Interviewer: The target is a glutaredoxin family protein from unclassified Porticoccaceae, or possibly one domain of it: MRTAVLYIGTACHLCDFAKKILEPIFESKEWDLKKVNINTSDTLREKYGNSIPVVSFPSGKEKGWPFTESQIRDLVKSEDESIYN

The starting nanobody, numbered sequentially, is: EVQLVESGGGLVQPGGSLRLSCAASGFTSGIVFMAWFRQAPGKEREGVSGIDINTGTTYYADSVKGRFTISSDNAKNTVYLQMNSLRPEDTAVYYCARYEYRGGSSSGREIYEYWGKGTLVTVSS

Co-folded model of the target and the binder:
Amino acid sequence: MRTAVLYIGTACHLCDFAKKILEPIFESKEWDLKKVNINTSDTLREKYGNSIPVVSFPSGKEKGWPFTESQIRDLVKSEDESIYN
Amino acid sequence: EVQLVESGGGLVQPGGSLRLSCAASGFTSGIVFMAWFRQAPGKEREGVSGIDINTGTTYYADSVKGRFTISSDNAKNTVYLQMNSLRPEDTAVYYCARYEYRGGSSSGREIYEYWGKGTLVTVSS
Repeated sequence: MRTAVLYIGTACHLCDFAKKILEPIFESKEWDLKKVNINTSDTLREKYGNSIPVVSFPSGKEKGWPFTESQIRDLVKSEDESIYN
Repeated sequence: EVQLVESGGGLVQPGGSLRLSCAASGFTSGIVFMAWFRQAPGKEREGVSGIDINTGTTYYADSVKGRFTISSDNAKNTVYLQMNSLRPEDTAVYYCARYEYRGGSSSGREIYEYWGKGTLVTVSS
């Protein structure tokens, strides 16, 4: 099962919009969506602290908010094609 | 000083319509995302609709797609939520939120979050 990571914060209301876009897409594609609170790691805070929410894919590709359903579906398709190629 | 003022809430029958307004003042220039959230009694605040002020891209919760329309008038620094086909489940306090992306440290932009005080929408026969 493929896993994408959504980087979030403790009181991130903007992440609500990100989750609503991402969860149906990944569920329909049978991907897992792991949510990671960046405040659990100094490294994550340094990397993402001013830019959450950010979604990260197995290839290392990332997309920060704002993003659209179409953009995320294109990224998922690209990840699936990369693995099978 | 940043201020957000919501207006347009009220009592309406099921199937009715309301238009909410959120007027913003005291803001600096920058990249801006504005959104409506709502909170019903005993429930958590949830995202309803949002708009990227710079691109015009709009976002909707599934529960309101096709019934609600978000728009902006950038000359007036005002965002609107046109709510049609209202249902009792839409009853909540509606909050306007503004997100400003400003230049920050070398690690990236900082996000500043601002909230209005809310406007009550009641949908009841």

Designer: All structures here are computer models, and all binding effects are predicted from them, not measured.

Interviewer: Take D52V/Y101F. The binder's D52 in CDR2 grazes target P66, and Y101 in CDR3 grazes target L14 and W65. What does this do to binding?

Designer: Predicted binding becomes much stronger, and this mutant becomes the reference. V52 rests on target P66, F101 meets L14, W65 and P66, and binder G47 gains a backbone hydrogen bond to target K20. Shedding a charge and a hydroxyl probably suits this nonpolar patch, though neither swap is isolated.

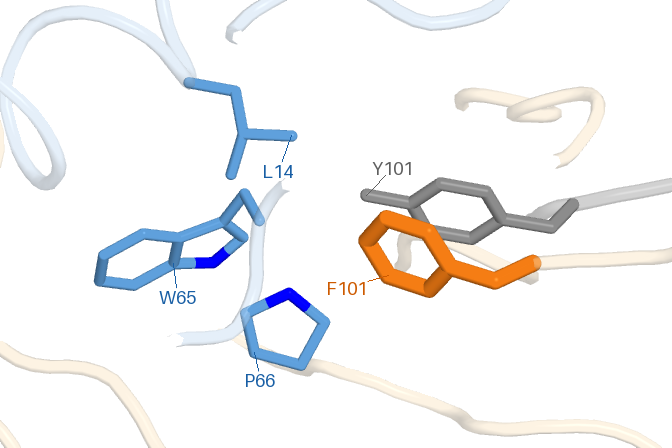
Y101F beside target L14, W65 and P66, with the old side chain gray, the new one orange and target residues blue. The close-ups each come from a single predicted structure, whose polar contacts are dashed; the description keeps to bonds found in a majority of the models.

Interviewer: In V52M/Y59G, V52 starts against target P66. CDR2's Y59 covers target F17, I21 and W65 and hydrogen-bonds to the F67 backbone. True or false: mutant and reference bind about equally?

Designer: False; predicted binding is far worse, so the reference stays. No reliable pose emerges, but removing the whole tyrosine side chain plausibly costs a major anchor.

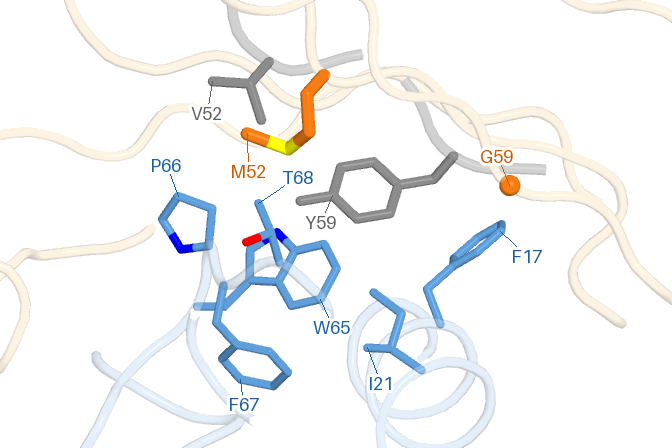
Y59G/V52M with target F17, I21, W65, P66, F67 and T68.

Interviewer: Y59V/Y99W changes that same tyrosine, plus CDR3's Y99, which lies against target L14. How does it compare?

Designer: It is predicted to bind worse and is dropped. W99 adds target H13, but V59 keeps only F17 and I21, losing W65 and the hydrogen bond. Binder I111 also lets go of target L14 and N50. Valine seems too short, though the bulky tryptophan may contribute.

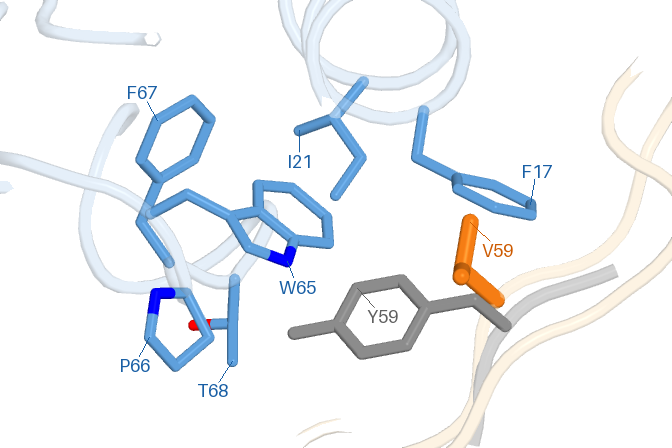
Y59V with target F17, I21, W65, P66, F67 and T68.

Interviewer: G104I/G108V/E110I is all in CDR3. Neither glycine has a lasting contact, and E110 skims target N50. What follows for binding?

Designer: It strengthens in the prediction, making this the reference. V108 reaches target V54, E62 and K63, while I110 only brushes N50 and S51, and I104 makes no consistent contact. Binder S107 and R109 gain backbone hydrogen bonds to target G64 and S51. Branched side chains replacing flexible glycines may settle the loop against the target's strands.

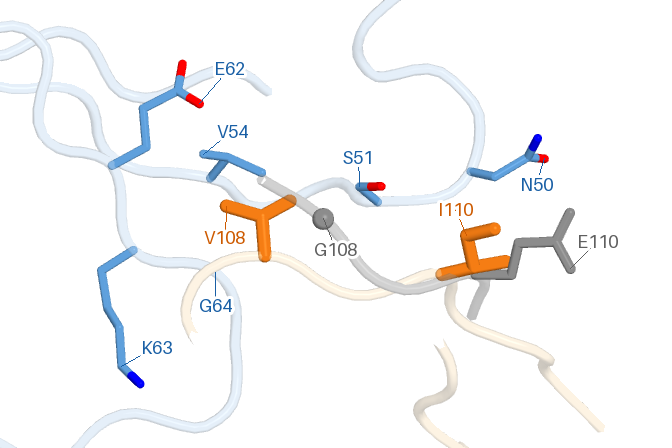
G108V/E110I with target N50, S51, V54, E62, K63 and G64.

Interviewer: Consider F33S/G50H/Y59L. CDR1's F33 touches target L14, F17 and W65, CDR2's G50 grazes F17, and Y59 holds its usual contacts. Is it true that binding stays level?

Designer: No, it is predicted to fall sharply, and we keep the reference. H50 meets target F17 and hydrogen-bonds to W65, but S33 disengages and L59 retains only F17 and I21. The pose shifts, and binder G47 loses its bonds to target D16 and K20. The histidine apparently cannot make up for two missing aromatic rings.

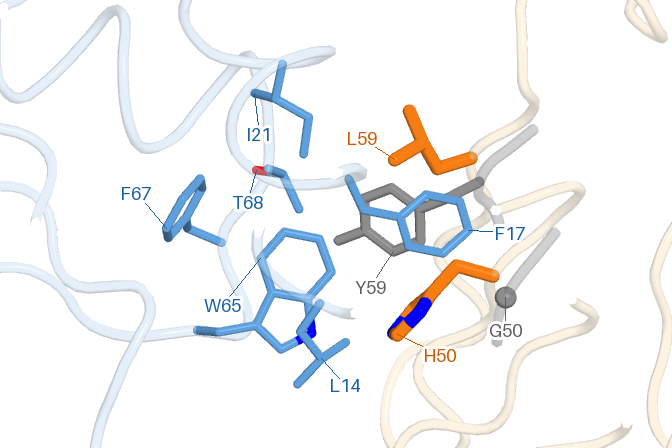
Y59L/G50H with target L14, F17, I21, W65, F67 and T68.

Interviewer: G50T/I111T pairs that glycine with CDR3's I111, which contacts target L14 and S51 and bonds backbone to backbone with N50. Where does it stand?

Designer: Far below the reference in predicted binding, so it is discarded. The pose is too uncertain to read. Threonine could crowd position 50 or provide too little nonpolar surface at 111.

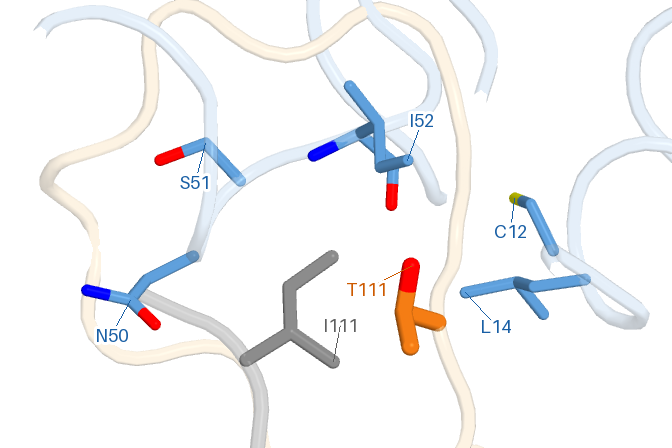
I111T laid onto the earlier design's pose, with target C12, L14, N50, S51 and I52.

Interviewer: G50M/S107Y again changes the glycine near target F17, along with S107, whose backbone bonds to target G64. What is the consequence?

Designer: Much weaker predicted binding, with no dependable pose; the reference stands. All three replacements of G50 come with large losses, hinting at little room there, although each has accompanying swaps.

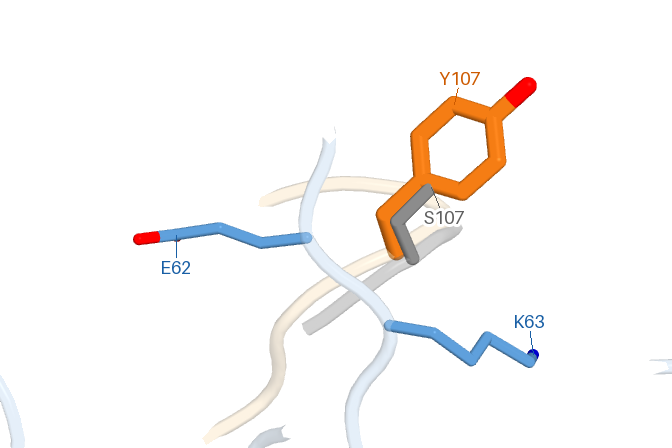
S107Y with target E62 and K63.

Interviewer: In F101Y/S107G, F101 starts against target L14, W65 and P66, and S107 has that G64 bond. The claim is equal binding. True?

Designer: False; the mutant is predicted to bind worse and is set aside. Y101 gains a hydrogen bond to the target's W65 backbone but leaves L14, as does binder I111. G107 loses hold of the target. Glycine may loosen the loop, and the added bond evidently doesn't compensate.

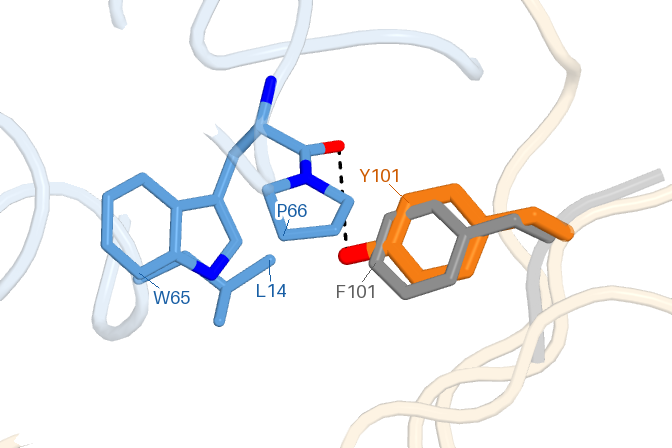
F101Y with target L14, W65 and P66.

Interviewer: With T28S/R109S, CDR1's T28 has no regular contact, and R109 bonds through its backbone to target S51. How does the binder fare?

Designer: It is predicted to bind better and becomes the reference. S28 remains unengaged, and S109 keeps the backbone bond. Binder S107 now touches target K63 and hydrogen-bonds to the E62 backbone, while the binder's G47 and V108 release target K20 and E62, respectively. A smaller residue at 109 may let the loop sit closer, but the swaps aren't separated.

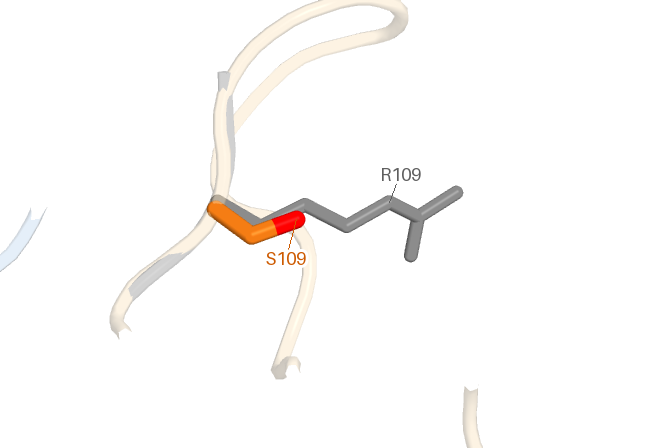
R109S, with no target residue near enough to be drawn.

Interviewer: Take T57F/Y59W/V108I. CDR2's T57 skims target T68, Y59 has its three nonpolar partners and the F67 bond, and V108 meets target V54. What happens to binding?

Designer: It weakens greatly in the prediction, so the reference holds. F57 and W59 both reach target T68, W59 keeps F17, I21 and W65, and I108 adds E62. The F67 bond disappears, which may matter more than the extra surface covered.

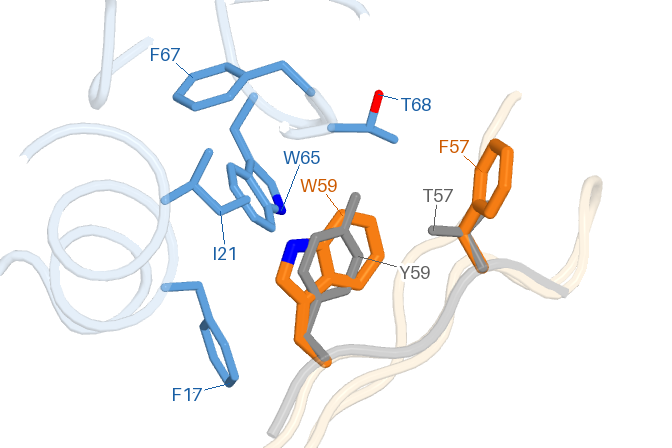
Y59W/T57F with target F17, I21, W65, F67 and T68.

Interviewer: F33Y/S109Q alters the ring against target L14, F17 and W65, and the serine bonded to target S51. True or false: binding is about the same?

Designer: False; it is predicted to be far worse, and neither swap is kept. Y33 has the same partners, but Q109 loses the S51 bond. Binder S107 releases target E62 and K63, and Y59 trades contact with target F17 for F67. Glutamine may disturb the loop, or the hydroxyl may sit poorly among nonpolar groups.

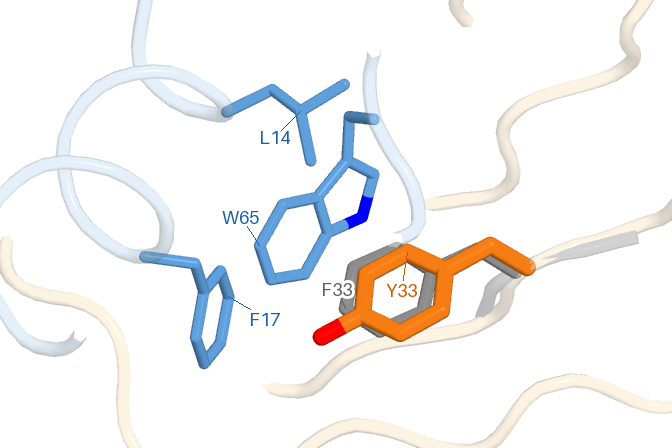
F33Y with target L14, F17 and W65.

Interviewer: In V52F/I104E/S109N, V52 starts on target P66, I104 now grazes S51, and S109 bonds to S51. How does it compare?

Designer: Predicted binding is far worse, leaving the reference in place. F52 adds target W65, and N109 keeps its bond while adding one to the W65 backbone. E104 makes no lasting contact, and binder S107 leaves target K63. These contacts don't explain so large a loss.

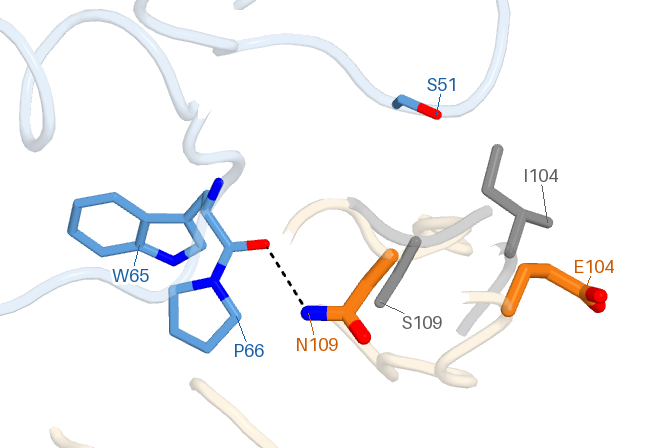
S109N/I104E with target S51, W65 and P66.

Interviewer: I31P/F33V changes CDR1, where I31 rests on target P66 and F33 on L14, F17 and W65. What is the effect?

Designer: Binding is expected to weaken greatly, so we retain the reference. The model finds no convincing pose. Proline may distort the loop, while valine probably cannot fill the ring's space.

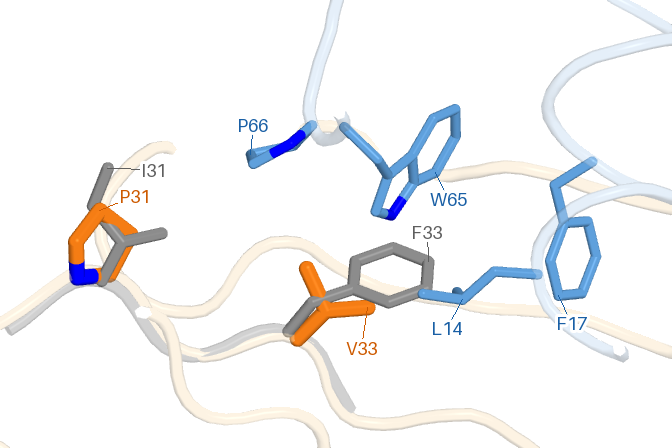
F33V/I31P with target L14, F17, W65 and P66.

Interviewer: I31A/Y59F/S107G involves I31 on target P66, Y59 with its F67 bond, and S107 against target E62, K63 and G64. Would a claim of equal binding hold?

Designer: No, predicted binding is far worse, and the reference is unchanged. A31 loses contact, and G107 keeps only the G64 bond. F59 still covers target F17, I21 and W65 but has no hydroxyl to bond with F67. Any of these losses could contribute.

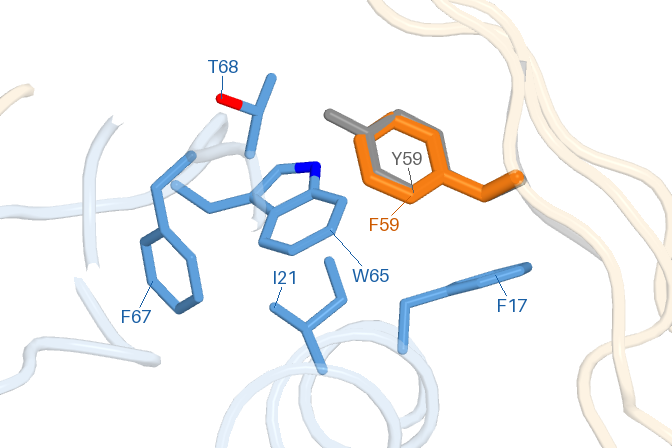
Y59F with target F17, I21, W65, F67 and T68.

Interviewer: F33Y/Y59T/I111V changes both rings on target F17 and W65, plus the isoleucine touching target L14, N50 and S51. How does it measure up?

Designer: It is predicted to bind far worse and isn't carried forward. Y33 keeps its partners, but T59 retains only target F17, and V111 loses L14. The shorter side chains likely leave the nonpolar patch underfilled.

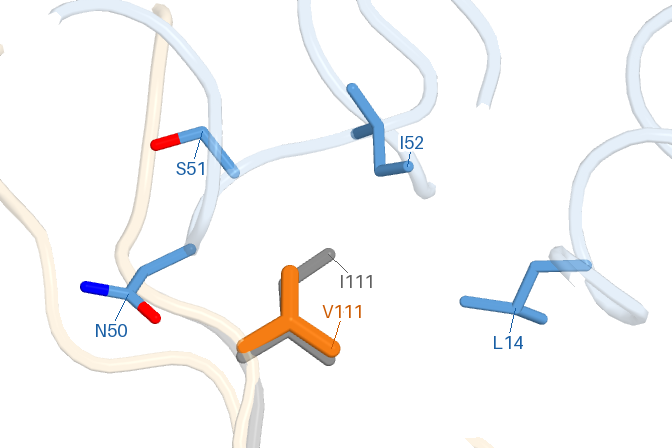
I111V with target L14, N50, S51 and I52.

Interviewer: In F33V/S107G, F33 starts on target L14, F17 and W65, and S107 on E62, K63 and G64. What does that mean for binding?

Designer: It becomes much weaker in the prediction, so the reference stays. V33 merely brushes target W65 and P66, and G107 retains just its G64 bond. Binder A35 and V52 also lose target F17 and P66, suggesting that the ring helps seat its neighbours.

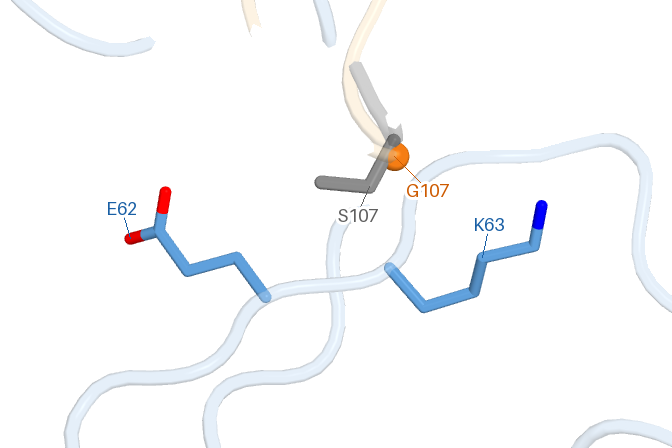
S107G with target E62 and K63.

Interviewer: Which design is best overall?

Designer: The one carrying T28S/D52V/Y101F/G104I/G108V/R109S/E110I. It has a confidently modelled interface and is predicted to bind far better than the start: EVQLVESGGGLVQPGGSLRLSCAASGFSSGIVFMAWFRQAPGKEREGVSGIVINTGTTYYADSVKGRFTISSDNAKNTVYLQMNSLRPEDTAVYYCARYEFRGISSSVSIIYEYWGKGTLVTVSS

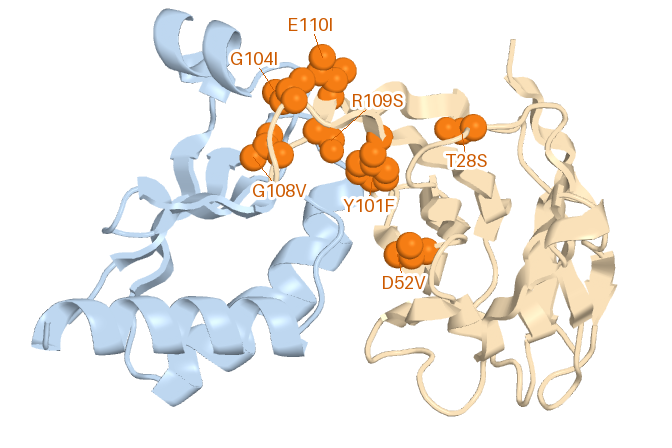
The whole final complex, with the target pale blue, the binder pale orange and side chains differing from the start as orange spheres.

Interviewer: What does this target want from a binder?

Designer: The predictions favor close nonpolar cover of target L14, F17, I21, W65 and P66. That means phenylalanine at binder positions 33 and 101, aliphatic I31, V52 and I111, and tyrosine at 59, whose ring and hydrogen bond no tested replacement reproduces together. Binder Y99 adds cover on target L14, while framework F37, R45 and W115 meet target H13, and G47 bonds to D16.

In CDR3, they favor small serines at 107 and 109, with V108 against target V54, in a loop that hydrogen-bonds to target N50, S51, E62 and G64.

They disfavor shrinking the anchors, adding a hydroxyl at 33 or 101, enlarging G50 or V52, and putting glycine at 107. Because every mutant combines swaps, these preferences are inferences, and extra contacts alone don't ensure better predicted binding.